The target was a phosphopantetheine-binding protein from Armatimonas sp., possibly a single domain of a longer chain. Proteins of this family typically carry a phosphopantetheine arm on a conserved serine.

Target sequence: MIERTIQEIIVERLELPVSPEEIGVDAPLFWDASQGGLGLDSLSSLELLAGLSERFGLPMEDVETQDFRSIQTLADYLRRHGIED

The starting binder was a 93-residue minibinder.

Starting binder sequence: SEIEELFKKAFKFLLRLLSPKLKGELTMESIRPIVDENGNRYLLVILKLISEDSGEERYYAKMIDVNKDELDQLLKFYKFIVSIIEESIKENQ

In silico complex, binder last:
């Protein structure tokens, strides 16, 4: 599952103190954790982009801010670019 | 400034990530604030690529709009770095 792989990348690269399955795929990446988000900032977002590009072998040259809304929107981006579960 | 330091860190991070593909040496020659004639504020980033095989120097310029969304500008910067590296691969084949 692409979403599970993204959850694993997030926990690993951003060193979050939760297991991958605890991250809701609809959780807003940039909202504060107190609001149900993941609390990403600009540099942690770049770290996530790098992790996704590396893991999926995709340079992600046309990724947009809208694609970074949640794990689900990132997964949708990857599927549009031919990545399969 | 804080925005300047952000893009210096982003460049260092991206270079570390992408350098295995790079056919040459890519350095940040300068990053400095610019104000246009209408008062709009930007950062001008100048990068230099030195070709691995020929030693030729090529310069690239990127204008960063400091009034726009930070993530959007970082994603554009990422795309800019990727394009330079892809050019280096084609020119050294």
């Amino acid at each position: 599952m692409i979403e599970r792989t993204i959850q694993e990348i997030i926990v690993e690269r951003l060193e979050l103190p939760v297991s991958p399955e605890e991250i809701g795929v609809d959780a807003p990446l940039f909202w504060d954790a107190s609001q149900g988000g993941l609390g990403l900032d600009s540099l942690s977002s770049l770290e996530l982009l790098a992790g996704l590009s590396e893991r999926f072998g995709l340079p992600m040259e046309d990724v947009e801010t809208q694609d970074f809304r949640s794990i689900q929107t990132l997964a949708d981006y990857l599927r549009r670019h031919g990545i399969e579960d | 400034s804080e925005i300047e330091e952000l893009f210096k860190k982003a460049f260092k991070f991206l270079l570390r990530l992408l350098s295995p593909k790079l056919k040459g040496e890519l350095t940040m020659e300068s990053i400095r604030p610019i104000v246009d004639e209408n008062g709009n504020r930007y950062l001008l980033v100048i990068l230099k690529l030195i070709s691995e095989d020929s030693g030729e120097e090529r310069y690239y310029a990127k204008m960063i709009d400091v009034n726009k969304d930070e993530l959007d500008q970082l994603l554009k910067f990422y795309k800019f770095i990727v394009s330079i590296i892809e050019e280096s691969i084609k020119e050294n084949q």

In its modelled pose, the starting design laid two helices against the target. From the first helix, Leu6, Lys9, Phe13, Leu14 and Leu17 lined up along target residues Leu43, Leu46, Glu47 and Ala50. From the second, Leu71 and Leu75 covered target Phe30, Thr65 and Phe68, while Tyr78 and Lys79 reached the loop running from Pro59 to Glu64. Glu70 hydrogen-bonded to target Ser42, and Glu86 sat close to target Glu61, with like charges facing each other.

Structures and outcomes alike were computed: a structure prediction model's assessment of the interface, not a laboratory measurement, stood behind every verdict. Whether any of these designs binds is unknown. Each trial altered the best design so far, called the baseline.

## Trial 1: p.Leu6Ala

Leu6, on the binder's first helix, rested against target Leu43. The edit p.Leu6Ala cut this side chain back to a single methyl group. It was predicted to diminish binding, and the baseline stayed as it was. The model gave no dependable placement for the variant, so its new contacts cannot be described. The likely reason is lost greasy surface opposite Leu43.

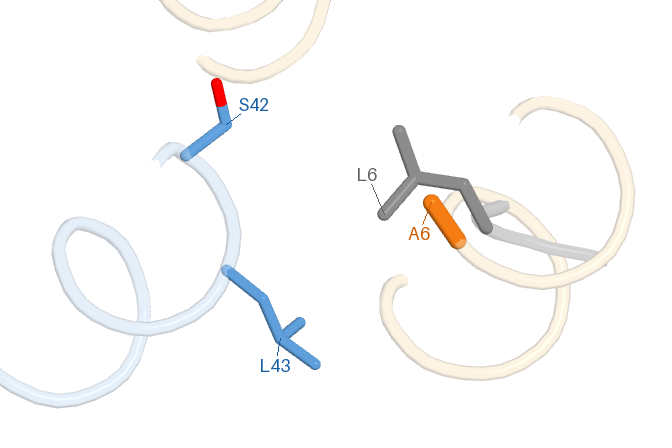
Close-up of p.Leu6Ala near target residues Ser42 and Leu43, with the old side chain in gray, the new one in orange and the target's residues in blue. Dashes in these pictures mark polar contacts in a single prediction; the text follows the consensus of the predictions, so the two can differ.

## Trial 2: p.Leu71Asn with p.Leu75Ser

Two leucines of the second helix were edited together. Leu71 touched target Phe30, Thr65 and Phe68; Leu75 touched Val63, Glu64, Thr65 and Phe68. The pair, p.Leu71Asn and p.Leu75Ser, was disfavored by the calculation and was not kept. Again the variant had no reliable modelled pose. Polar side chains probably suited the surface around Phe68 poorly, but the trial cannot say which edit did more harm.

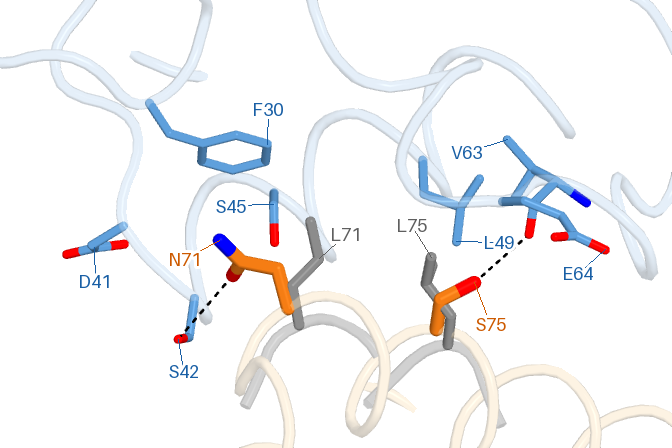
Close-up of p.Leu71Asn and p.Leu75Ser, with target residues Phe30, Asp41, Ser42, Ser45, Leu49, Val63 and Glu64.

## Trial 3: p.Leu14Tyr

Leu14, on the first helix, packed against target Leu46. The edit p.Leu14Tyr put a larger, aromatic side chain with a hydroxyl group in its place. The calculation disfavored it, and the baseline was unchanged. No trustworthy pose came with the variant. Tyrosine may simply have been too bulky for the space that leucine had filled.

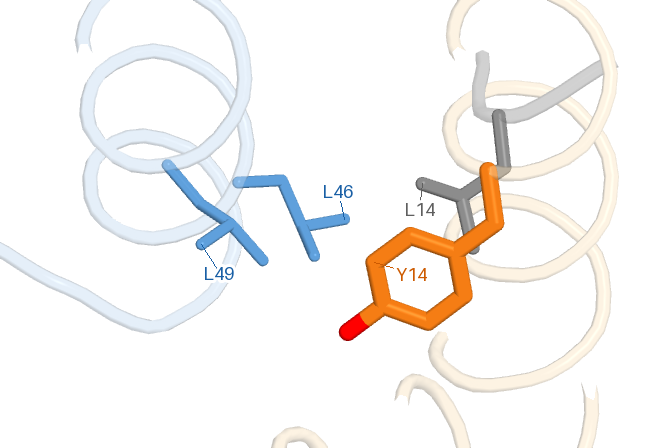
Close-up of p.Leu14Tyr beside target residues Leu46 and Leu49.

## Trial 4: p.Phe13Leu

Phe13 sat mid-way along the first helix, against target Leu46, Glu47 and Ala50. The edit p.Phe13Leu kept the position greasy but made it smaller and removed the ring. This was predicted to boost binding by a large margin, and Leu13 was carried forward into the baseline. Leu13 kept its contacts with Leu46 and Glu47 and gave up Ala50, while the binder's Leu74 now reached Leu46. A smaller side chain may have let the two helices share this surface more comfortably.

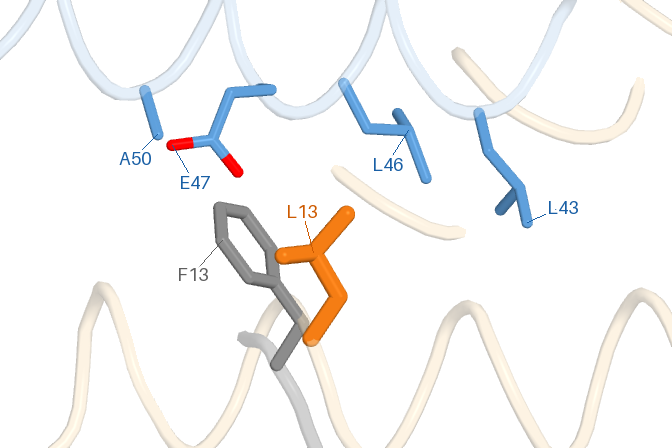
Close-up of p.Phe13Leu with target residues Leu43, Leu46, Glu47 and Ala50.

## Trial 5: p.Leu75Phe

In the new baseline, Leu75 still lay against target Val63, Glu64, Thr65 and Phe68. The edit p.Leu75Phe offered a larger, aromatic side chain to the same patch. The calculation saw next to no change, and the edit was not adopted. Phe75 held all four contacts and added Leu49, and the binder's Tyr78 gained a hydrogen bond to Ser53. Lys79, however, lost its salt bridge with Glu64 and hydrogen-bonded to the backbone of Glu61 instead. The added contact and the lost charge pairing may have offset each other.

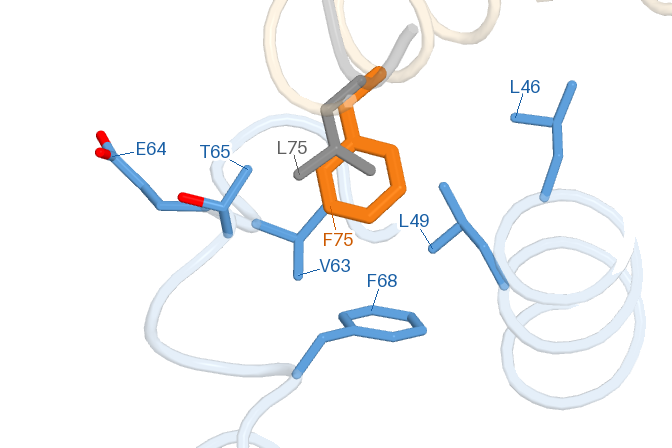
Close-up of p.Leu75Phe with target residues Leu46, Leu49, Val63, Glu64, Thr65 and Phe68.

## Trial 6: p.Lys79His

Lys79, on the second helix, touched target Glu61 and Asp62, hydrogen-bonded to the backbone of Val63 and formed a salt bridge with Glu64. The edit was p.Lys79His. It was predicted to diminish binding, so lysine stayed. His79 kept only Glu61, touching it and hydrogen-bonding to its backbone, and the binder's Leu74 lost Leu46. Histidine is shorter than lysine and mostly uncharged at neutral pH, which probably left this acidic loop less well answered.

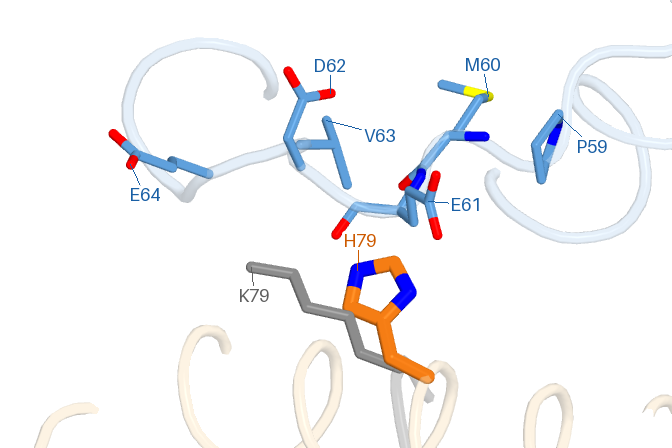
Close-up of p.Lys79His along the target loop from Pro59 through Met60, Glu61, Asp62 and Val63 to Glu64.

## Trial 7: p.Ala10Gln

Ala10, on the first helix, made only light contact with target Leu43 and Leu46. The edit p.Ala10Gln replaced it with a longer, polar side chain. It was strongly disfavored by the calculation, and alanine remained in the baseline. The variant's pose was not dependable enough to read contacts from. The likely problem was size and polarity close to two leucines.

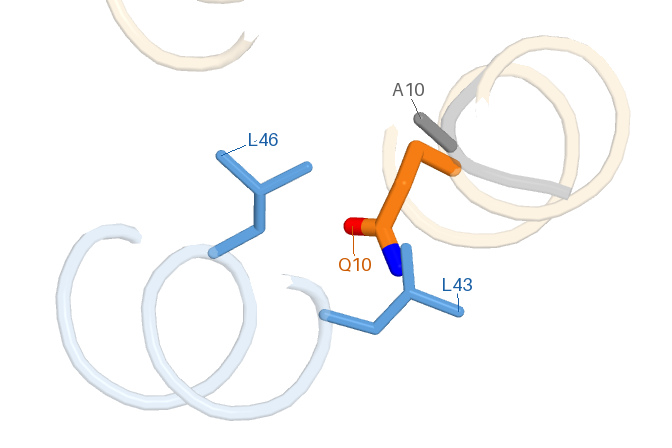
Close-up of p.Ala10Gln, with the variant laid onto the earlier design's pose, near target residues Leu43 and Leu46.

## Trial 8: p.Glu86Leu

Glu86, late in the second helix, was close to target Glu61, and both are negatively charged. The edit p.Glu86Leu removed the binder's charge. Predicted binding was essentially level with the baseline, which kept Glu86. Leu86 rested on Glu61, and Lys79 gained contact with Val63. Relief from the like charges may have been balanced by placing a greasy side chain against a charged one.

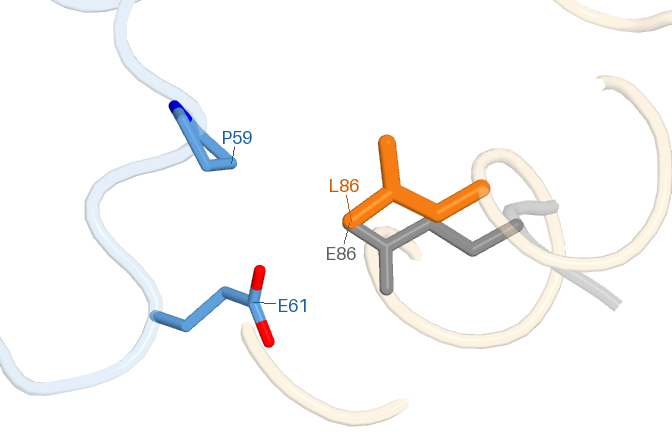
Close-up of p.Glu86Leu near target residues Pro59 and Glu61.

## Trial 9: p.Leu13Ile with p.Glu86Gln

This trial returned to two positions already tested. Leu13 touched target Leu46 and Glu47; Glu86 again faced Glu61. The edits p.Leu13Ile and p.Glu86Gln were made together. The calculation favored the pair, and both were carried forward. Ile13 added Leu43 to its contacts, and Gln86 hydrogen-bonded to Glu61. Elsewhere on the binder, Lys21 formed a salt bridge with Glu61, Asp72 hydrogen-bonded to Thr65 and Tyr78 touched Met60, though Lys79 no longer touched Glu61. An uncharged, polar partner for Glu61 may have helped, but the gain cannot be divided between the two edits.

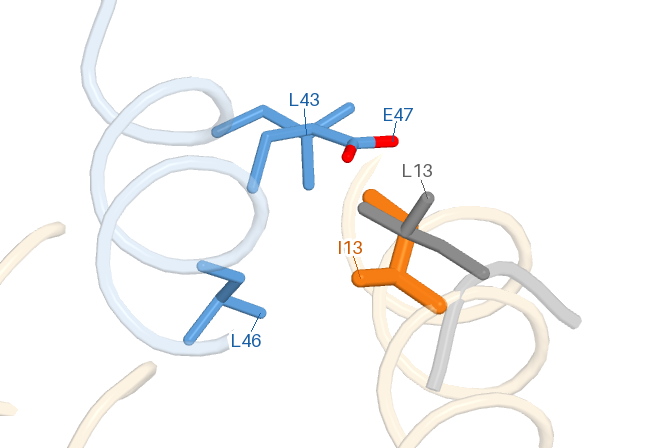
Close-up of p.Leu13Ile with target residues Leu43, Leu46 and Glu47.

## Trial 10: p.Lys21Asn

Lys21, towards the end of the first helix, held the salt bridge with target Glu61 seen in the new baseline. The edit p.Lys21Asn swapped it for a shorter, neutral side chain. It was predicted to diminish binding severely and was dropped. Asn21 had no lasting contact with the target, and the hydrogen bond from the binder's Asp72 to Thr65 also disappeared. Loss of the positive charge opposite Glu61 is the likeliest cause.

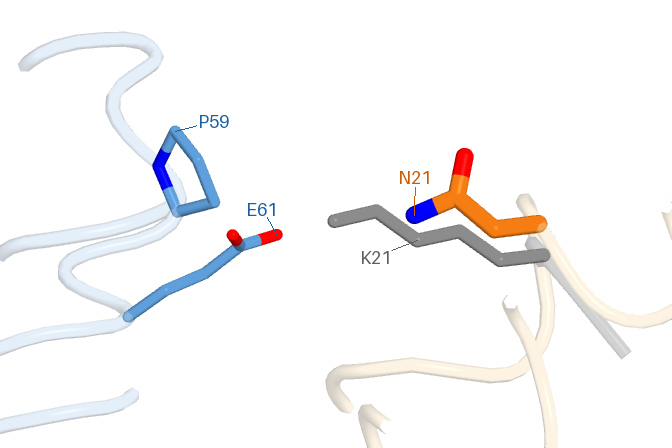
Close-up of p.Lys21Asn near target residues Pro59 and Glu61.

## Trial 11: p.Leu75Ile

By now Leu75 lay against target Glu64, Thr65 and Phe68. The edit p.Leu75Ile kept the size and greasiness but moved the branch closer to the backbone. It was predicted to boost binding, and Ile75 joined the baseline. Ile75 touched Glu64 and Phe68 but not Thr65; the binder's Tyr78 gained Val63, while Leu74 lost Leu46. These contacts do not clearly explain the gain, although the altered shape may have fitted better.

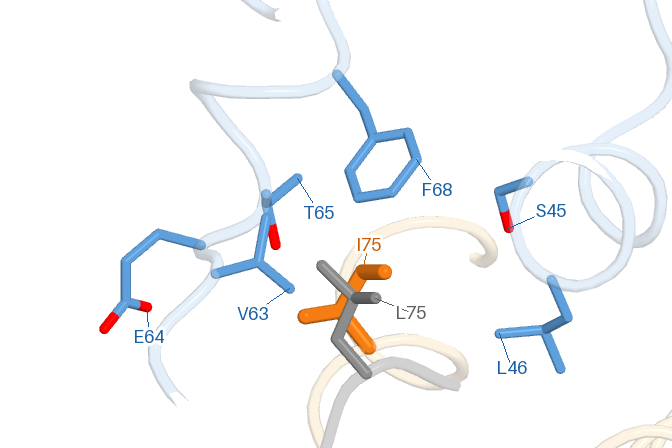
Close-up of p.Leu75Ile with target residues Ser45, Leu46, Val63, Glu64, Thr65 and Phe68.

## Trial 12: p.Glu70Asn

Glu70, near the start of the second helix, hydrogen-bonded to target Ser42. The edit p.Glu70Asn shortened the side chain and removed its charge. The calculation disfavored it, and Glu70 was retained. Asn70 only grazed Ser42, even though Ile75 gained Val63 and the binder's Arg16 moved away from the like-charged Arg13 of the target. Asparagine was probably too short to keep the hydrogen bond.

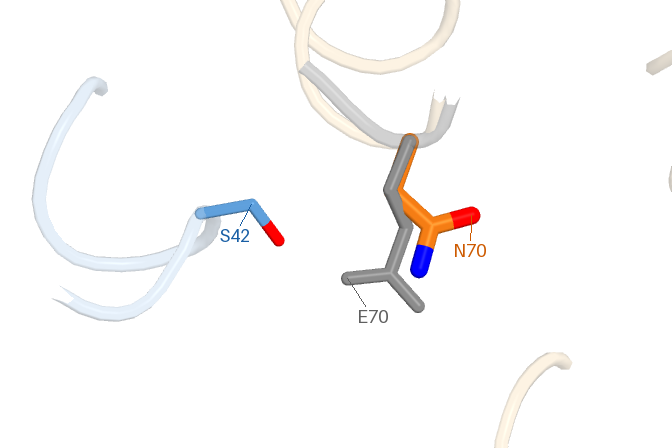
Close-up of p.Glu70Asn at target residue Ser42.

## Trial 13: p.Ala10Gly with p.Leu17His

Both edits fell on the first helix. Ala10 lightly touched target Leu43 and Leu46, and Leu17 packed against Leu49 and Ala50. Together, p.Ala10Gly and p.Leu17His were predicted to diminish binding, and neither was kept. Gly10 made the same light contacts. His17 stayed on Ala50 and hydrogen-bonded to target Arg13, Glu47 and Glu54, but Ile13 lost Leu46 and Lys21 lost its salt bridge with Glu61. That lost charge pairing may have outweighed the new hydrogen bonds; the trial does not separate the two edits.

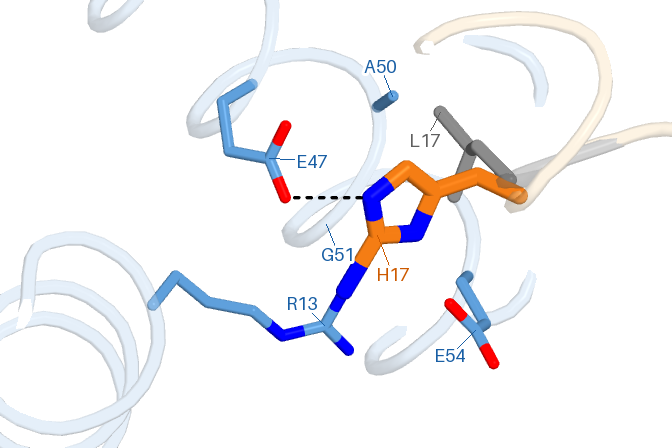
Close-up of p.Leu17His, with the old binder laid onto the new pose, near target residues Arg13, Glu47, Ala50, Gly51 and Glu54.

## Trial 14: p.Ile3Val with p.Leu17His

Here p.Leu17His was paired with p.Ile3Val, at a first-helix position with no lasting target contact. Leu17 again started out against target Leu49 and Ala50. The pair was strongly disfavored by the calculation, leaving the baseline in place. Val3 also stayed clear of the target. His17 made the same hydrogen bonds as in the previous trial, yet the binder's Ile13 lost Leu46 and Lys21 lost Glu61. The broken salt bridge may again have mattered, but the contacts do not assign the blame to either edit.

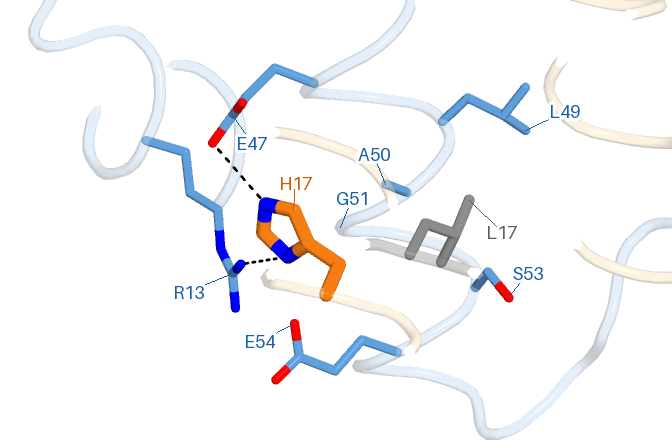
Close-up of p.Leu17His with target residues Arg13, Glu47, Leu49, Ala50, Gly51, Ser53 and Glu54.

## Trial 15: p.Leu14Gln with p.Leu74Arg

Leu14, on the first helix, packed against target Leu46, and Leu74, on the second, against Ser42. The edits p.Leu14Gln and p.Leu74Arg made both positions polar. Predicted binding fell sharply, and both leucines stayed. Gln14 still touched Leu46, and Arg74 touched Ser42 and hydrogen-bonded to it. Meanwhile, the binder's Ile13 lost Leu43 and Glu47, and Tyr78 lost Met60. Polar groups probably disturbed the greasy packing here, though the two edits cannot be told apart.

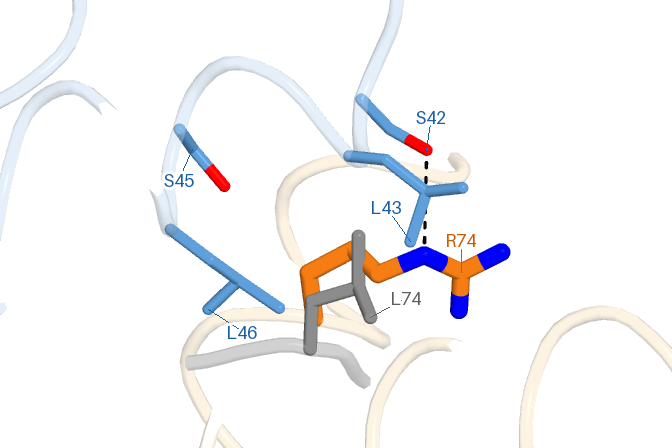
Close-up of p.Leu74Arg with target residues Ser42, Leu43, Ser45 and Leu46.

## Trial 16: p.Ala10Gly

This trial made p.Ala10Gly alone, at the position where alanine lightly touched target Leu43 and Leu46. The calculation disfavored it strongly, and Ala10 was kept. Gly10 made the same light contacts, and Leu74 even gained Leu46, so the contacts do not account for the loss. Glycine makes helices more flexible, which may be the reason.

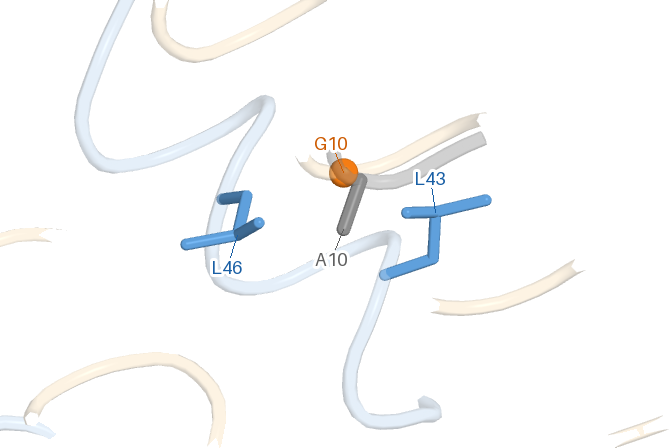
Close-up of p.Ala10Gly near target residues Leu43 and Leu46.

## Trial 17: p.Val82Leu

Val82, on the second helix, packed against target Glu61. The edit p.Val82Leu lengthened this greasy side chain slightly. It made little difference to predicted binding, and valine stayed. Leu82 still touched Glu61, and Leu74 gained Leu46, but Tyr78 lost Met60 and Glu61. These small shifts may have cancelled out.

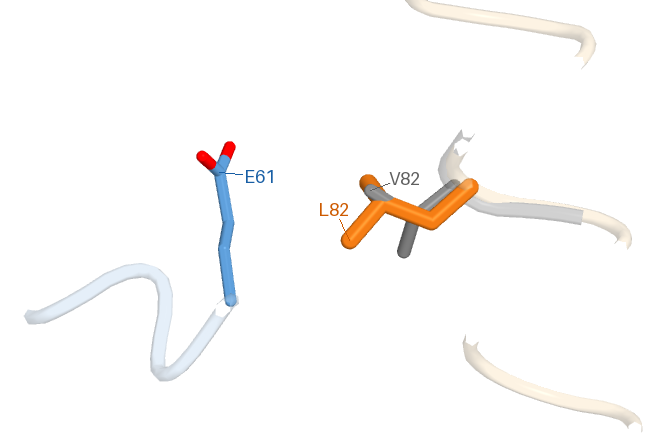
Close-up of p.Val82Leu at target residue Glu61.

## Trial 18: p.Leu17His

Finally, p.Leu17His was tested by itself, with Leu17 packed against target Leu49 and Ala50 as before. The calculation rated it about equal to the baseline, which kept leucine. His17 touched Ala50 but no longer Leu49, and the hydrogen bonds seen in the paired trials were absent. Histidine can still offer some surface to Ala50, which may be why little changed.

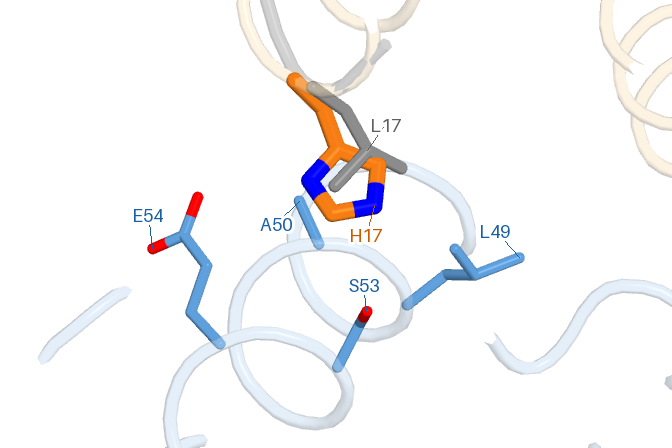
Close-up of p.Leu17His with target residues Leu49, Ala50, Ser53 and Glu54.

## The final design

The best design was the baseline set in Trial 11, which differed from the start by p.Phe13Ile, p.Leu75Ile and p.Glu86Gln. Its predicted binding was far stronger than that of the starting design.

Final binder sequence: SEIEELFKKAFKILLRLLSPKLKGELTMESIRPIVDENGNRYLLVILKLISEDSGEERYYAKMIDVNKDELDQLIKFYKFIVSIIQESIKENQ

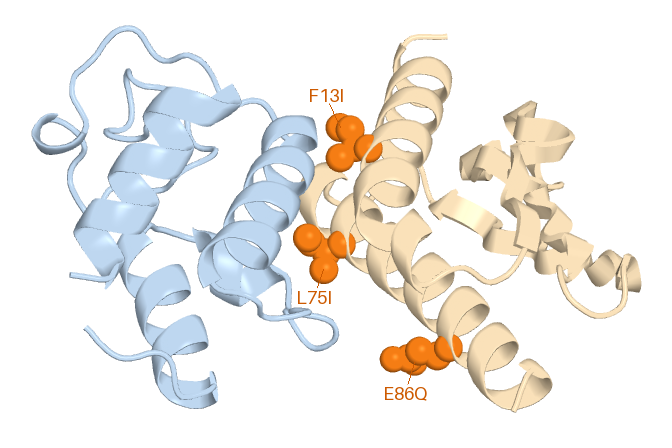
The whole final complex, with the target in pale blue, the binder in pale orange and the side chains that differ from the start as orange spheres.

## What this target favors in a binder

The predictions favored a greasy first helix against target Leu43, Leu46 and Ala50. Leucine did better than alanine at position 6 and tyrosine at 14. Position 13 preferred leucine to phenylalanine, and isoleucine was part of a further gain. Position 10 called for alanine, as both glutamine and glycine cost a great deal. Position 17 tolerated histidine alone, but not in the two pairs tried.

On the second helix, position 75 favored isoleucine; phenylalanine merely matched leucine there. Polar replacements at 71 and 75 together, or at 14 and 74 together, were disfavored, with the blame unshared. Valine and leucine were equivalent at 82.

Around the greasy core, charge and reach mattered. The acidic stretch from Glu61 to Glu64 favored lysine at 21 and 79, and Ser42 favored glutamate at 70 over the shorter asparagine. Opposite Glu61, position 86 accepted leucine, while glutamine arrived with a gain it shared with position 13. The edits to avoid, on these predictions, are those that remove the lysines, put bulk or glycine at position 10, or place polar groups in the leucine-lined core.